Target, a helix-turn-helix domain-containing protein from Bacillota: MRKNFYSVKEFYQILNFQVSKTTIYNQIKSGKIPVTYIGNCTLIPGYWVEDFCKRCKIEPVEDKDNG

Starting minibinder, 85 residues: MEELIRLLKRRVKESVSMLENKAKTLDDVHNIMIDLFAIMDNIYERMMRAAGGSPELRRLVERVNEEMDNIAFSAGDEAAARIAQ

In silico complex, binder last:
Amino acid sequence: MRKNFYSVKEFYQILNFQVSKTTIYNQIKSGKIPVTYIGNCTLIPGYWVEDFCKRCKIEPVEDKDNG
Amino acid sequence: MEELIRLLKRRVKESVSMLENKAKTLDDVHNIMIDLFAIMDNIYERMMRAAGGSPELRRLVERVNEEMDNIAFSAGDEAAARIAQ
């Protein structure tokens, strides 16, 4: 199931904890992970996350059984 | 174990306060978050060592760590959104 946006926490969980939270924030700081700010949320565009997962053959763990 | 949990909660609350009251740029937010998660990771490892092979203590550590992670992520998101306004 595709989402339009993922939170930073959700992205961390999709990576199955294999990339540290500090690394993710360093990548955000350097601009390598795109973020947008909507309301009080830091969000990563869903198309970027889905494309990233597809390039890396990563199966989204958190949404697999959500139906 | 209680001492480590107390330390973790204190460090998270201190960083949340910095995010709310001291962070003025997105760079500030990102640096505070990077430092906080590094500190939390260190404390997590220490708590897991203190838990040893106890399944109950390990579950407690995981629950506390998840609760603190949620607080940290939320505080970082709110600060970044405020600043990016």
């Amino acid at each position: 199931m595709r989402k339009n946006f993922y939170s930073v926490k959700e992205f961390y969980q999709i990576l199955n904890f294999q990339v540290s939270k500090t690394t993710i924030y360093n990548q955000i700081k350097s601009g390598k992970i795109p973020v947008t700010y909507i309301g009080n949320c830091t969000l990563i565009p869903g198309y970027w996350v889905e494309d990233f997962c597809k390039r890396c053959k990563i199966e989204p763990v958190e949404d697999k059984d959500n139906g | 174990m209680e001492e480590l949990i107390r330390l973790l909660k204190r460090r998270v609350k201190e960083s949340v306060s910095m995010l709310e009251n001291k962070a003025k740029t997105l760079d500030d937010v990102h640096n505070i978050m990077i430092d906080l998660f590094a500190i939390m990771d260190n404390i997590y490892e220490r708590m897991m060592r203190a838990a040893g092979g106890s399944p109950e203590l390990r579950r407690l550590v995981e629950r506390v760590n998840e609760e603190m992670d949620n607080i940290a992520f939320s505080a970082g998101d709110e600060a970044a959104a405020r600043i990016a306004q």

The target site combines nonpolar and aromatic side chains (Val8, Tyr25, Ile28, Tyr37), positive charges (Lys9, Lys21, Lys29) and polar groups (Thr22, Asn26, Asn40, Thr42). The binder faces it with helices 2 and 3. All structures and changes in binding here are computed from modelled interfaces, not measured. Each design edits the parent, the best binder so far.

## Positions 70 and 73

Binder Asn70 hydrogen-bonds to target Lys9, and Phe73 rests against target Val8, Lys9, Lys21 and Tyr25. What follows from Asn70 to Asp with Phe73 to Tyr?

The pair is predicted to be helpful, and this design becomes the parent. Asp70 forms a salt bridge with Lys9, while Tyr73 keeps only the Val8 and Lys9 contacts. Charge pairing may explain the gain, but neither edit is tested alone.

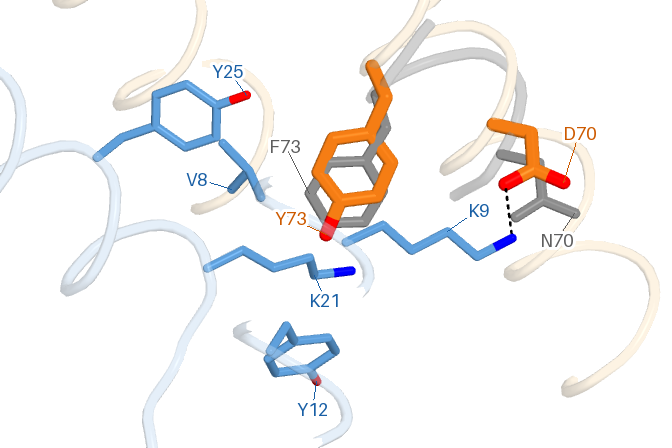
Phe73 to Tyr and Asn70 to Asp, old side chains gray and new orange, with target Val8, Lys9, Tyr12, Lys21 and Tyr25 in blue. The close-ups each come from a single predicted structure, whose polar contacts are dashed; the discussion ignores those that don't recur across predictions.

## Glutamine at 27

In this parent, Asp27 on helix 2 only grazes target Lys29. Does Asp27 to Gln matter?

The edit is predicted to be harmless but no help, so the parent stays. Glutamine makes equally faint contact, suggesting that the negative charge contributes little here.

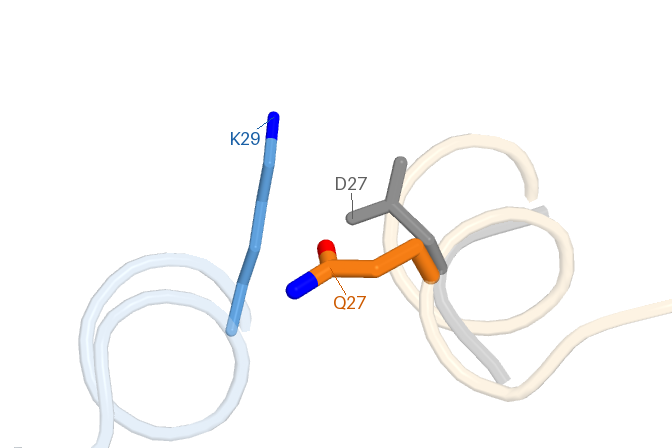
Asp27 to Gln beside target Lys29.

## Positions 37 and 70

Binder Phe37 lies against target Lys21 and Tyr25, and Asp70 pairs with target Lys9. How do Phe37 to Tyr and Asp70 to His fare?

They come out far behind in the prediction, with no reliable placement of the binder. Burying a hydroxyl or giving up the negative charge could each be responsible.

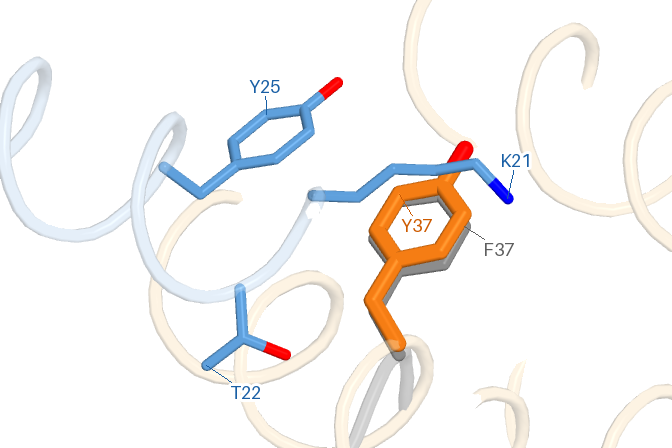
Binder Phe37 to Tyr, with target Lys21, Thr22 and Tyr25.

## Positions 27, 30 and 73

Binder Asp27 grazes target Lys29, His30 contacts target Ile28 and Lys29, and Tyr73 covers target Val8 and Lys9. What about Asp27 to Trp, His30 to Met and Tyr73 to Asp?

The combination is computed to be strongly unfavorable. Yet Trp27 leans on Lys29, Met30 adds target Tyr25, and Asp73 pairs with target Lys21 and hydrogen-bonds to Tyr25. Elsewhere, binder Ile34 gains a backbone hydrogen bond to target Thr22, while Asp77 loses its packing against target Thr42. Stripping the ring from Val8 and Lys9 may outweigh the new contacts.

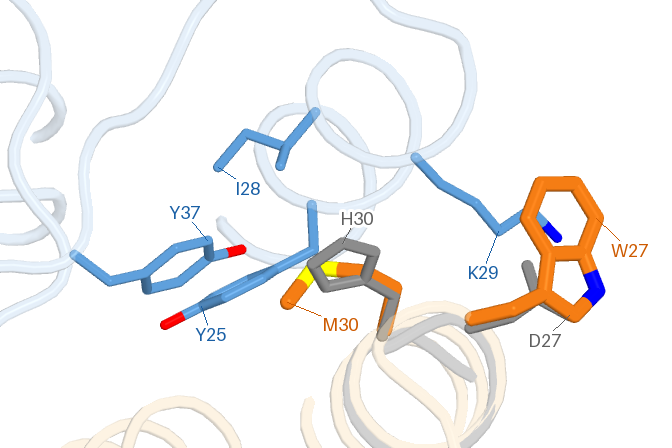
His30 to Met and Asp27 to Trp, with target Tyr25, Ile28, Lys29 and Tyr37.

## Lysine at 37

The ring of binder Phe37 meets target Lys21 and Tyr25. What does Phe37 to Lys do?

This edit alone is predicted to be very harmful, and no dependable complex emerges. Lysine probably sacrifices aromatic packing while bringing a positive charge close to Lys21.

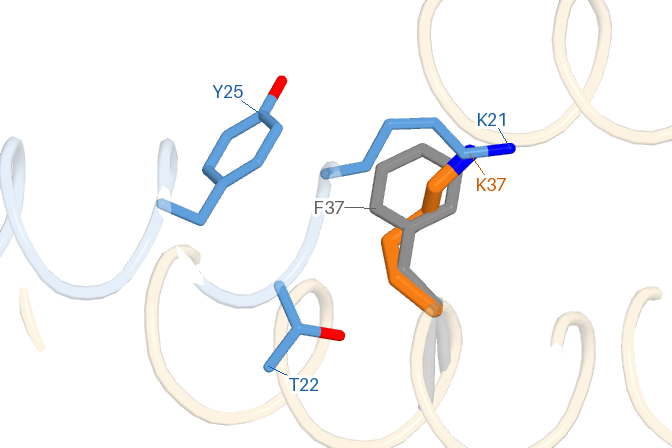
Phe37 to Lys, overlaid on the parent's pose, with target Lys21, Thr22 and Tyr25.

## Positions 33 and 77

Binder Met33 touches target Tyr25, while Asp77 sits against target Cys41 and Thr42, hydrogen-bonding to the latter. What comes of Met33 to Trp with Asp77 to Gln?

The prediction puts this design far behind and leaves its contacts uncertain. Tryptophan may crowd Tyr25, or the longer, neutral glutamine may suit Thr42 poorly.

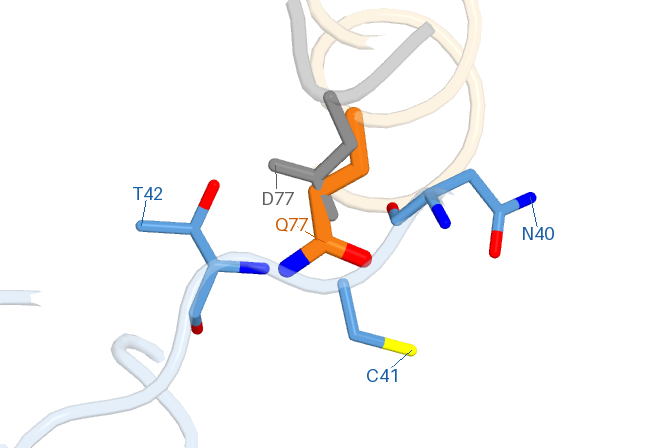
Asp77 to Gln, with target Asn40, Cys41 and Thr42.

## Asparagine at 27

Binder Asp27 still brushes target Lys29. What if Asp27 to Asn removes the charge but keeps the size?

The design comes out level in the prediction and is not kept. Asparagine also just skims Lys29, so this position appears peripheral.

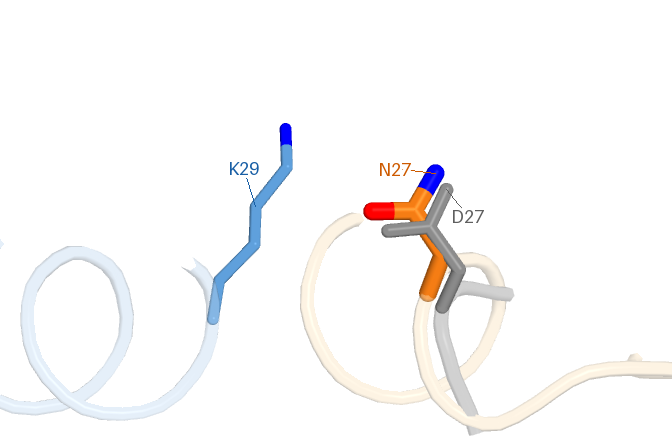
Asp27 to Asn beside target Lys29.

## Positions 34 and 84

Binder Ile34 nestles against target Tyr25 and Asn26, and Ala84 against target Tyr37. How do Ile34 to Thr and Ala84 to Ser compare?

Together they are computed to be highly unfavorable, with no trustworthy binding arrangement. Both put hydroxyls where nonpolar side chains were packed, which may make burial costly.

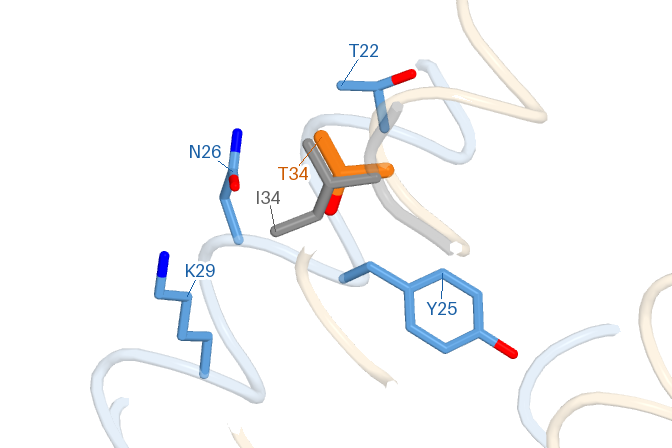
Ile34 to Thr, with target Thr22, Tyr25, Asn26 and Lys29.

## Glycine at 80

Binder Ala80 contacts target Tyr37. What is the effect of Ala80 to Gly?

It is computed to be neutral, and the parent stands. Glycine nearly loses the contact, which implies that this methyl group adds little.

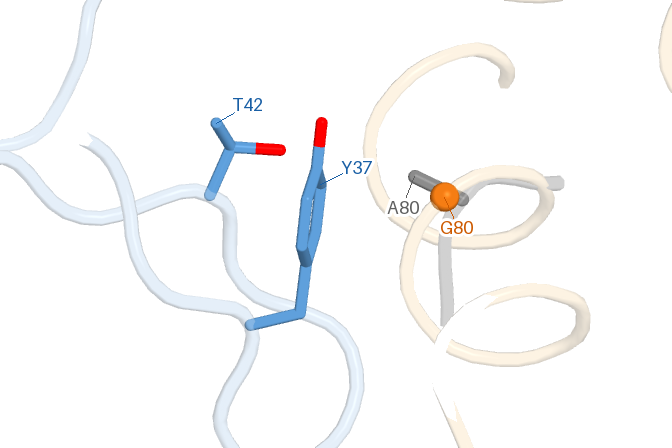
Ala80 to Gly, with target Tyr37 and Thr42.

## Positions 37, 69 and 77

Binder Phe37 contacts target Lys21 and Tyr25, Asp69 salt-bridges to that lysine, and Asp77 hydrogen-bonds to target Thr42. What happens with Phe37 to Asp, Asp69 to Thr and Asp77 to Glu?

The design falls far behind in the prediction, its position on the target unresolved. An acid at 37 plausibly cannot make up for both the missing ring and the charge removed at 69, and Glu77 may add to the cost.

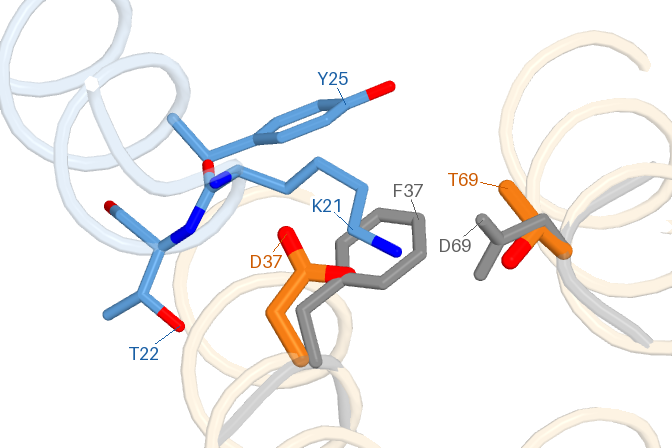
Phe37 to Asp and Asp69 to Thr, overlaid on the parent's pose, with target Lys21, Thr22 and Tyr25.

## Positions 26, 34 and 41

Binder Leu26 touches target Tyr37, Ile34 touches target Tyr25 and Asn26, and Asp41 has no consistent partner. Where do Leu26 to Ile, Ile34 to Phe and Asp41 to Glu lead?

They are predicted to be very harmful. No reliable contacts are available to explain why, though phenylalanine may be too bulky at 34.

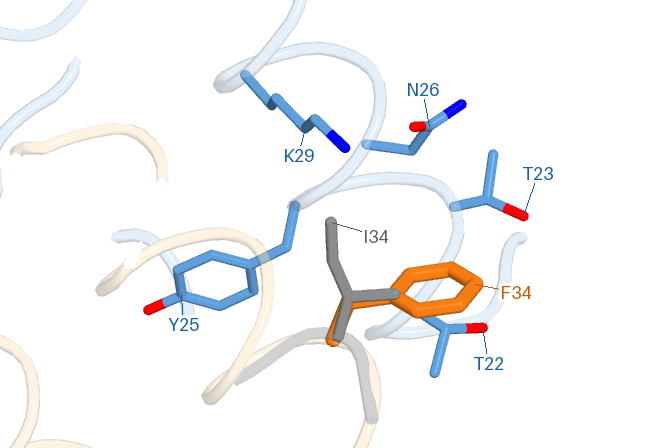
Ile34 to Phe, with target Thr22, Thr23, Tyr25, Asn26 and Lys29.

## Glutamate at 65

Binder Asn65, on helix 3, hardly reaches target Lys21. What does Asn65 to Glu change?

The edit comes out ahead in the prediction and is carried forward. Glu65 forms a salt bridge with Lys21, probably helped by its extra length. Binder Asp41 now pairs with that lysine too. Binder Asn31 and Tyr73 gain packing against target Lys29 and Tyr25 respectively, while Glu78 loosens from target Asn40.

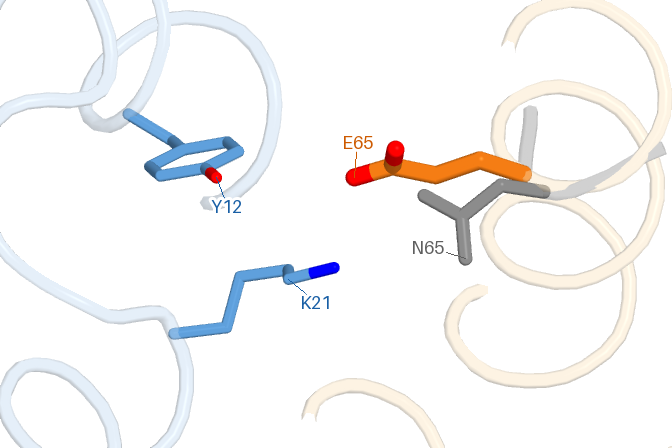
Asn65 to Glu, with target Tyr12 and Lys21.

## Positions 69, 78 and 81

Binder Asp69 pairs with target Lys21, while Glu78 grazes target Asn40 and Ala81 rests on it. How does a design with Asp69 to Asn, Glu78 to Pro and Ala81 to Ser do?

It is computed to be strongly unfavorable and cannot be placed with confidence. Proline may distort helix 3, and asparagine cannot keep the salt bridge, but their shares are unknown.

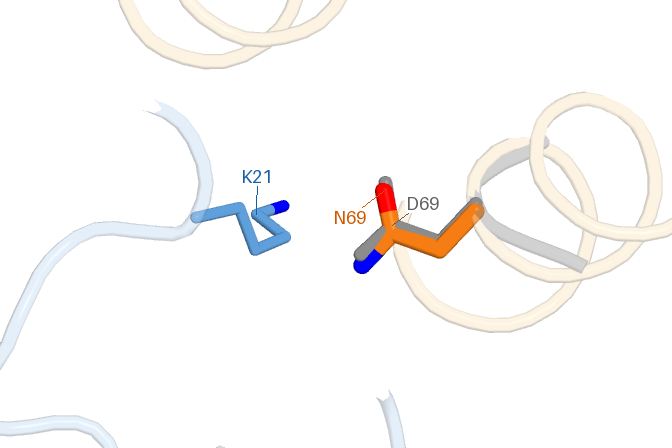
Asp69 to Asn, overlaid on the parent's pose, with target Lys21.

## Positions 5, 30 and 84

Binder Ile5, on helix 1, makes no lasting target contact. His30 touches target Ile28 and Lys29 and hydrogen-bonds to target Tyr37, which Ala84 also contacts. What results from Ile5 to Lys, His30 to Leu and Ala84 to Leu?

The set is predicted to be helpful, and all three enter the parent. Leu30 loses the hydrogen bond but adds target Tyr25 to its packing. Leu84 lies against Tyr37, and Lys5 stays out of the interface. Fuller nonpolar packing is a likely reason, though no single edit can be credited.

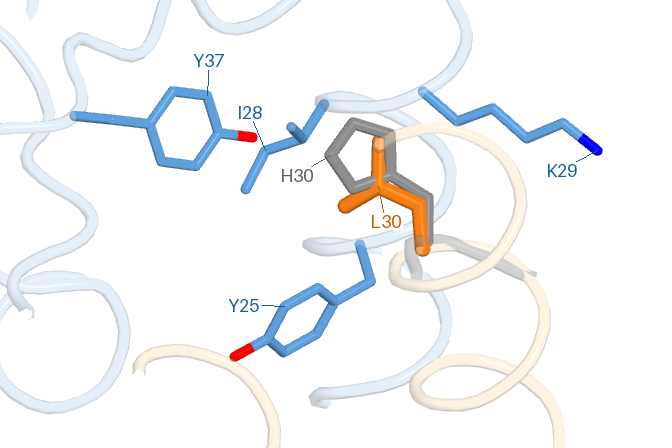
His30 to Leu, with target Tyr25, Ile28, Lys29 and Tyr37.

## Glutamate at 69

Binder Asp69 lies against target Lys21 in a salt bridge. Does Asp69 to Glu, one carbon longer, make a difference?

It comes out behind in the prediction. Glu69 keeps these contacts, but binder Glu65 loses its bridge to Lys21 and Ile34 loses contact with target Lys29. The longer acid seems to disturb how its neighbors share Lys21.

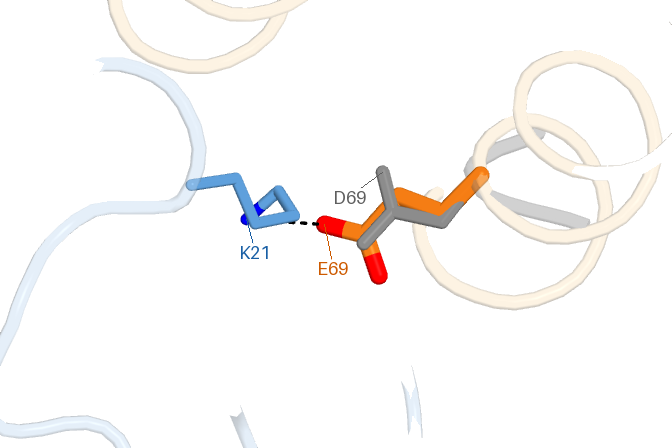
Asp69 to Glu beside target Lys21.

## Positions 30, 69 and 70

Binder Leu30 contacts target Tyr25, Ile28 and Lys29, while Asp69 and Asp70 pair with target Lys21 and Lys9 respectively. What do Leu30 to Ile, Asp69 to Gln and Asp70 to Tyr bring?

The computed effect is very unfavorable. Ile30 misses Ile28, Gln69 scarcely reaches Lys21, and Tyr70 finds no stable partner. Binder Glu65 also loses its bridge, so lost charge pairing is probably much of the cost.

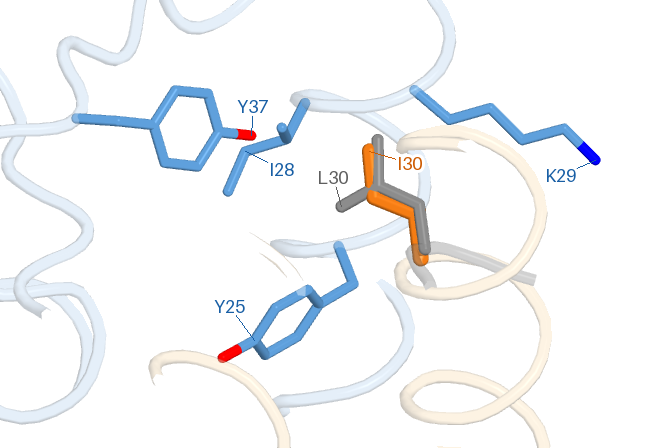
Leu30 to Ile, with target Tyr25, Ile28, Lys29 and Tyr37.

## Positions 26, 37 and 73

Binder Leu26 meets target Tyr37, Phe37 meets target Lys21 and Tyr25, and Tyr73 covers target Val8, Lys9 and Tyr25. How about Leu26 to Phe, Phe37 to Ile and Tyr73 to Phe?

These edits are predicted to be severely harmful, leaving the interface undefined. Since the starting design accommodates Phe73, added bulk at 26 or the missing ring at 37 seems the likelier cause.

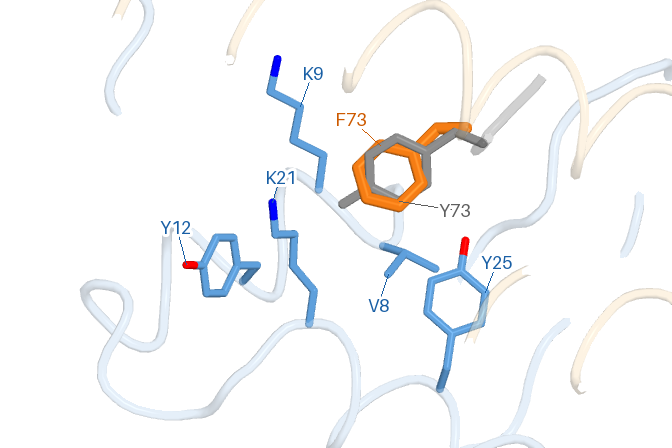
Tyr73 to Phe, with target Val8, Lys9, Tyr12, Lys21 and Tyr25.

## Positions 70, 77 and 81

Binder Asp70 pairs with target Lys9, Asp77 hydrogen-bonds to target Thr42, and both Asp77 and Ala81 touch target Asn40. What follows from Asp70 to Asn, Asp77 to Glu and Ala81 to Leu?

The design lands far behind in the prediction. Asn70 makes only a hydrogen bond to Lys9, and Glu77 loses Thr42. Leu81 adds target Gly39 and binder Glu78 hydrogen-bonds to Asn40, but these apparently do not compensate.

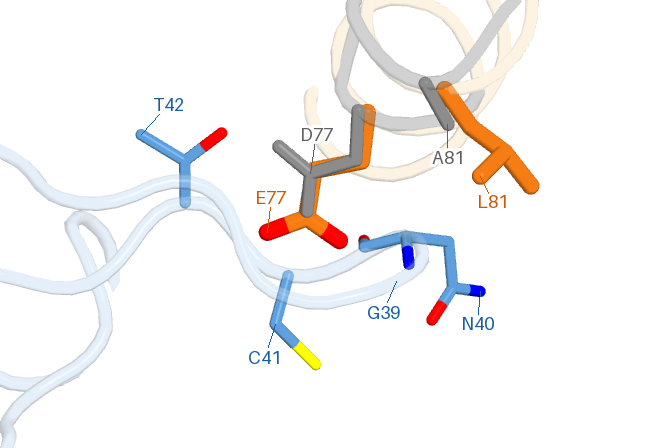
Asp77 to Glu and Ala81 to Leu, with target Gly39, Asn40, Cys41 and Thr42.

## What the target wants

The best design carries Ile5 to Lys, His30 to Leu, Asn65 to Glu, Asn70 to Asp, Phe73 to Tyr and Ala84 to Leu, and comes out far ahead of the start in the prediction.

Its sequence: MEELKRLLKRRVKESVSMLENKAKTLDDVLNIMIDLFAIMDNIYERMMRAAGGSPELRRLVERVEEEMDDIAYSAGDEAAARILQ

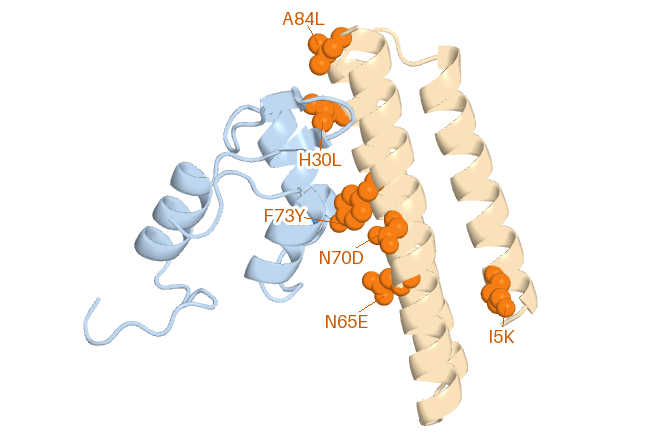
The final complex, target pale blue and binder pale orange, with side chains that differ from the start as orange spheres.

The predictions favor a hydrophobic cluster around target Tyr25, built from binder Leu30, Met33, Ile34 and the rings of Phe37 and Tyr73, with Leu26 and Leu84 against target Tyr37. Around it they favor acids of suitable length: binder Asp41, Glu65 and Asp69 for target Lys21, Asp70 for target Lys9, and Asp77 for target Thr42. Binder position 27 tolerates neutral amides, and 80 tolerates glycine.

Single edits give the clearest predictions, supporting glutamate at 65 and warning against lysine at 37 and glutamate at 69. Combined edits suggest, less certainly, avoiding other replacements of Phe37, changes of size or polarity at 33 and 34, loss of the aspartates at 69, 70 and 77, and proline within helix 3.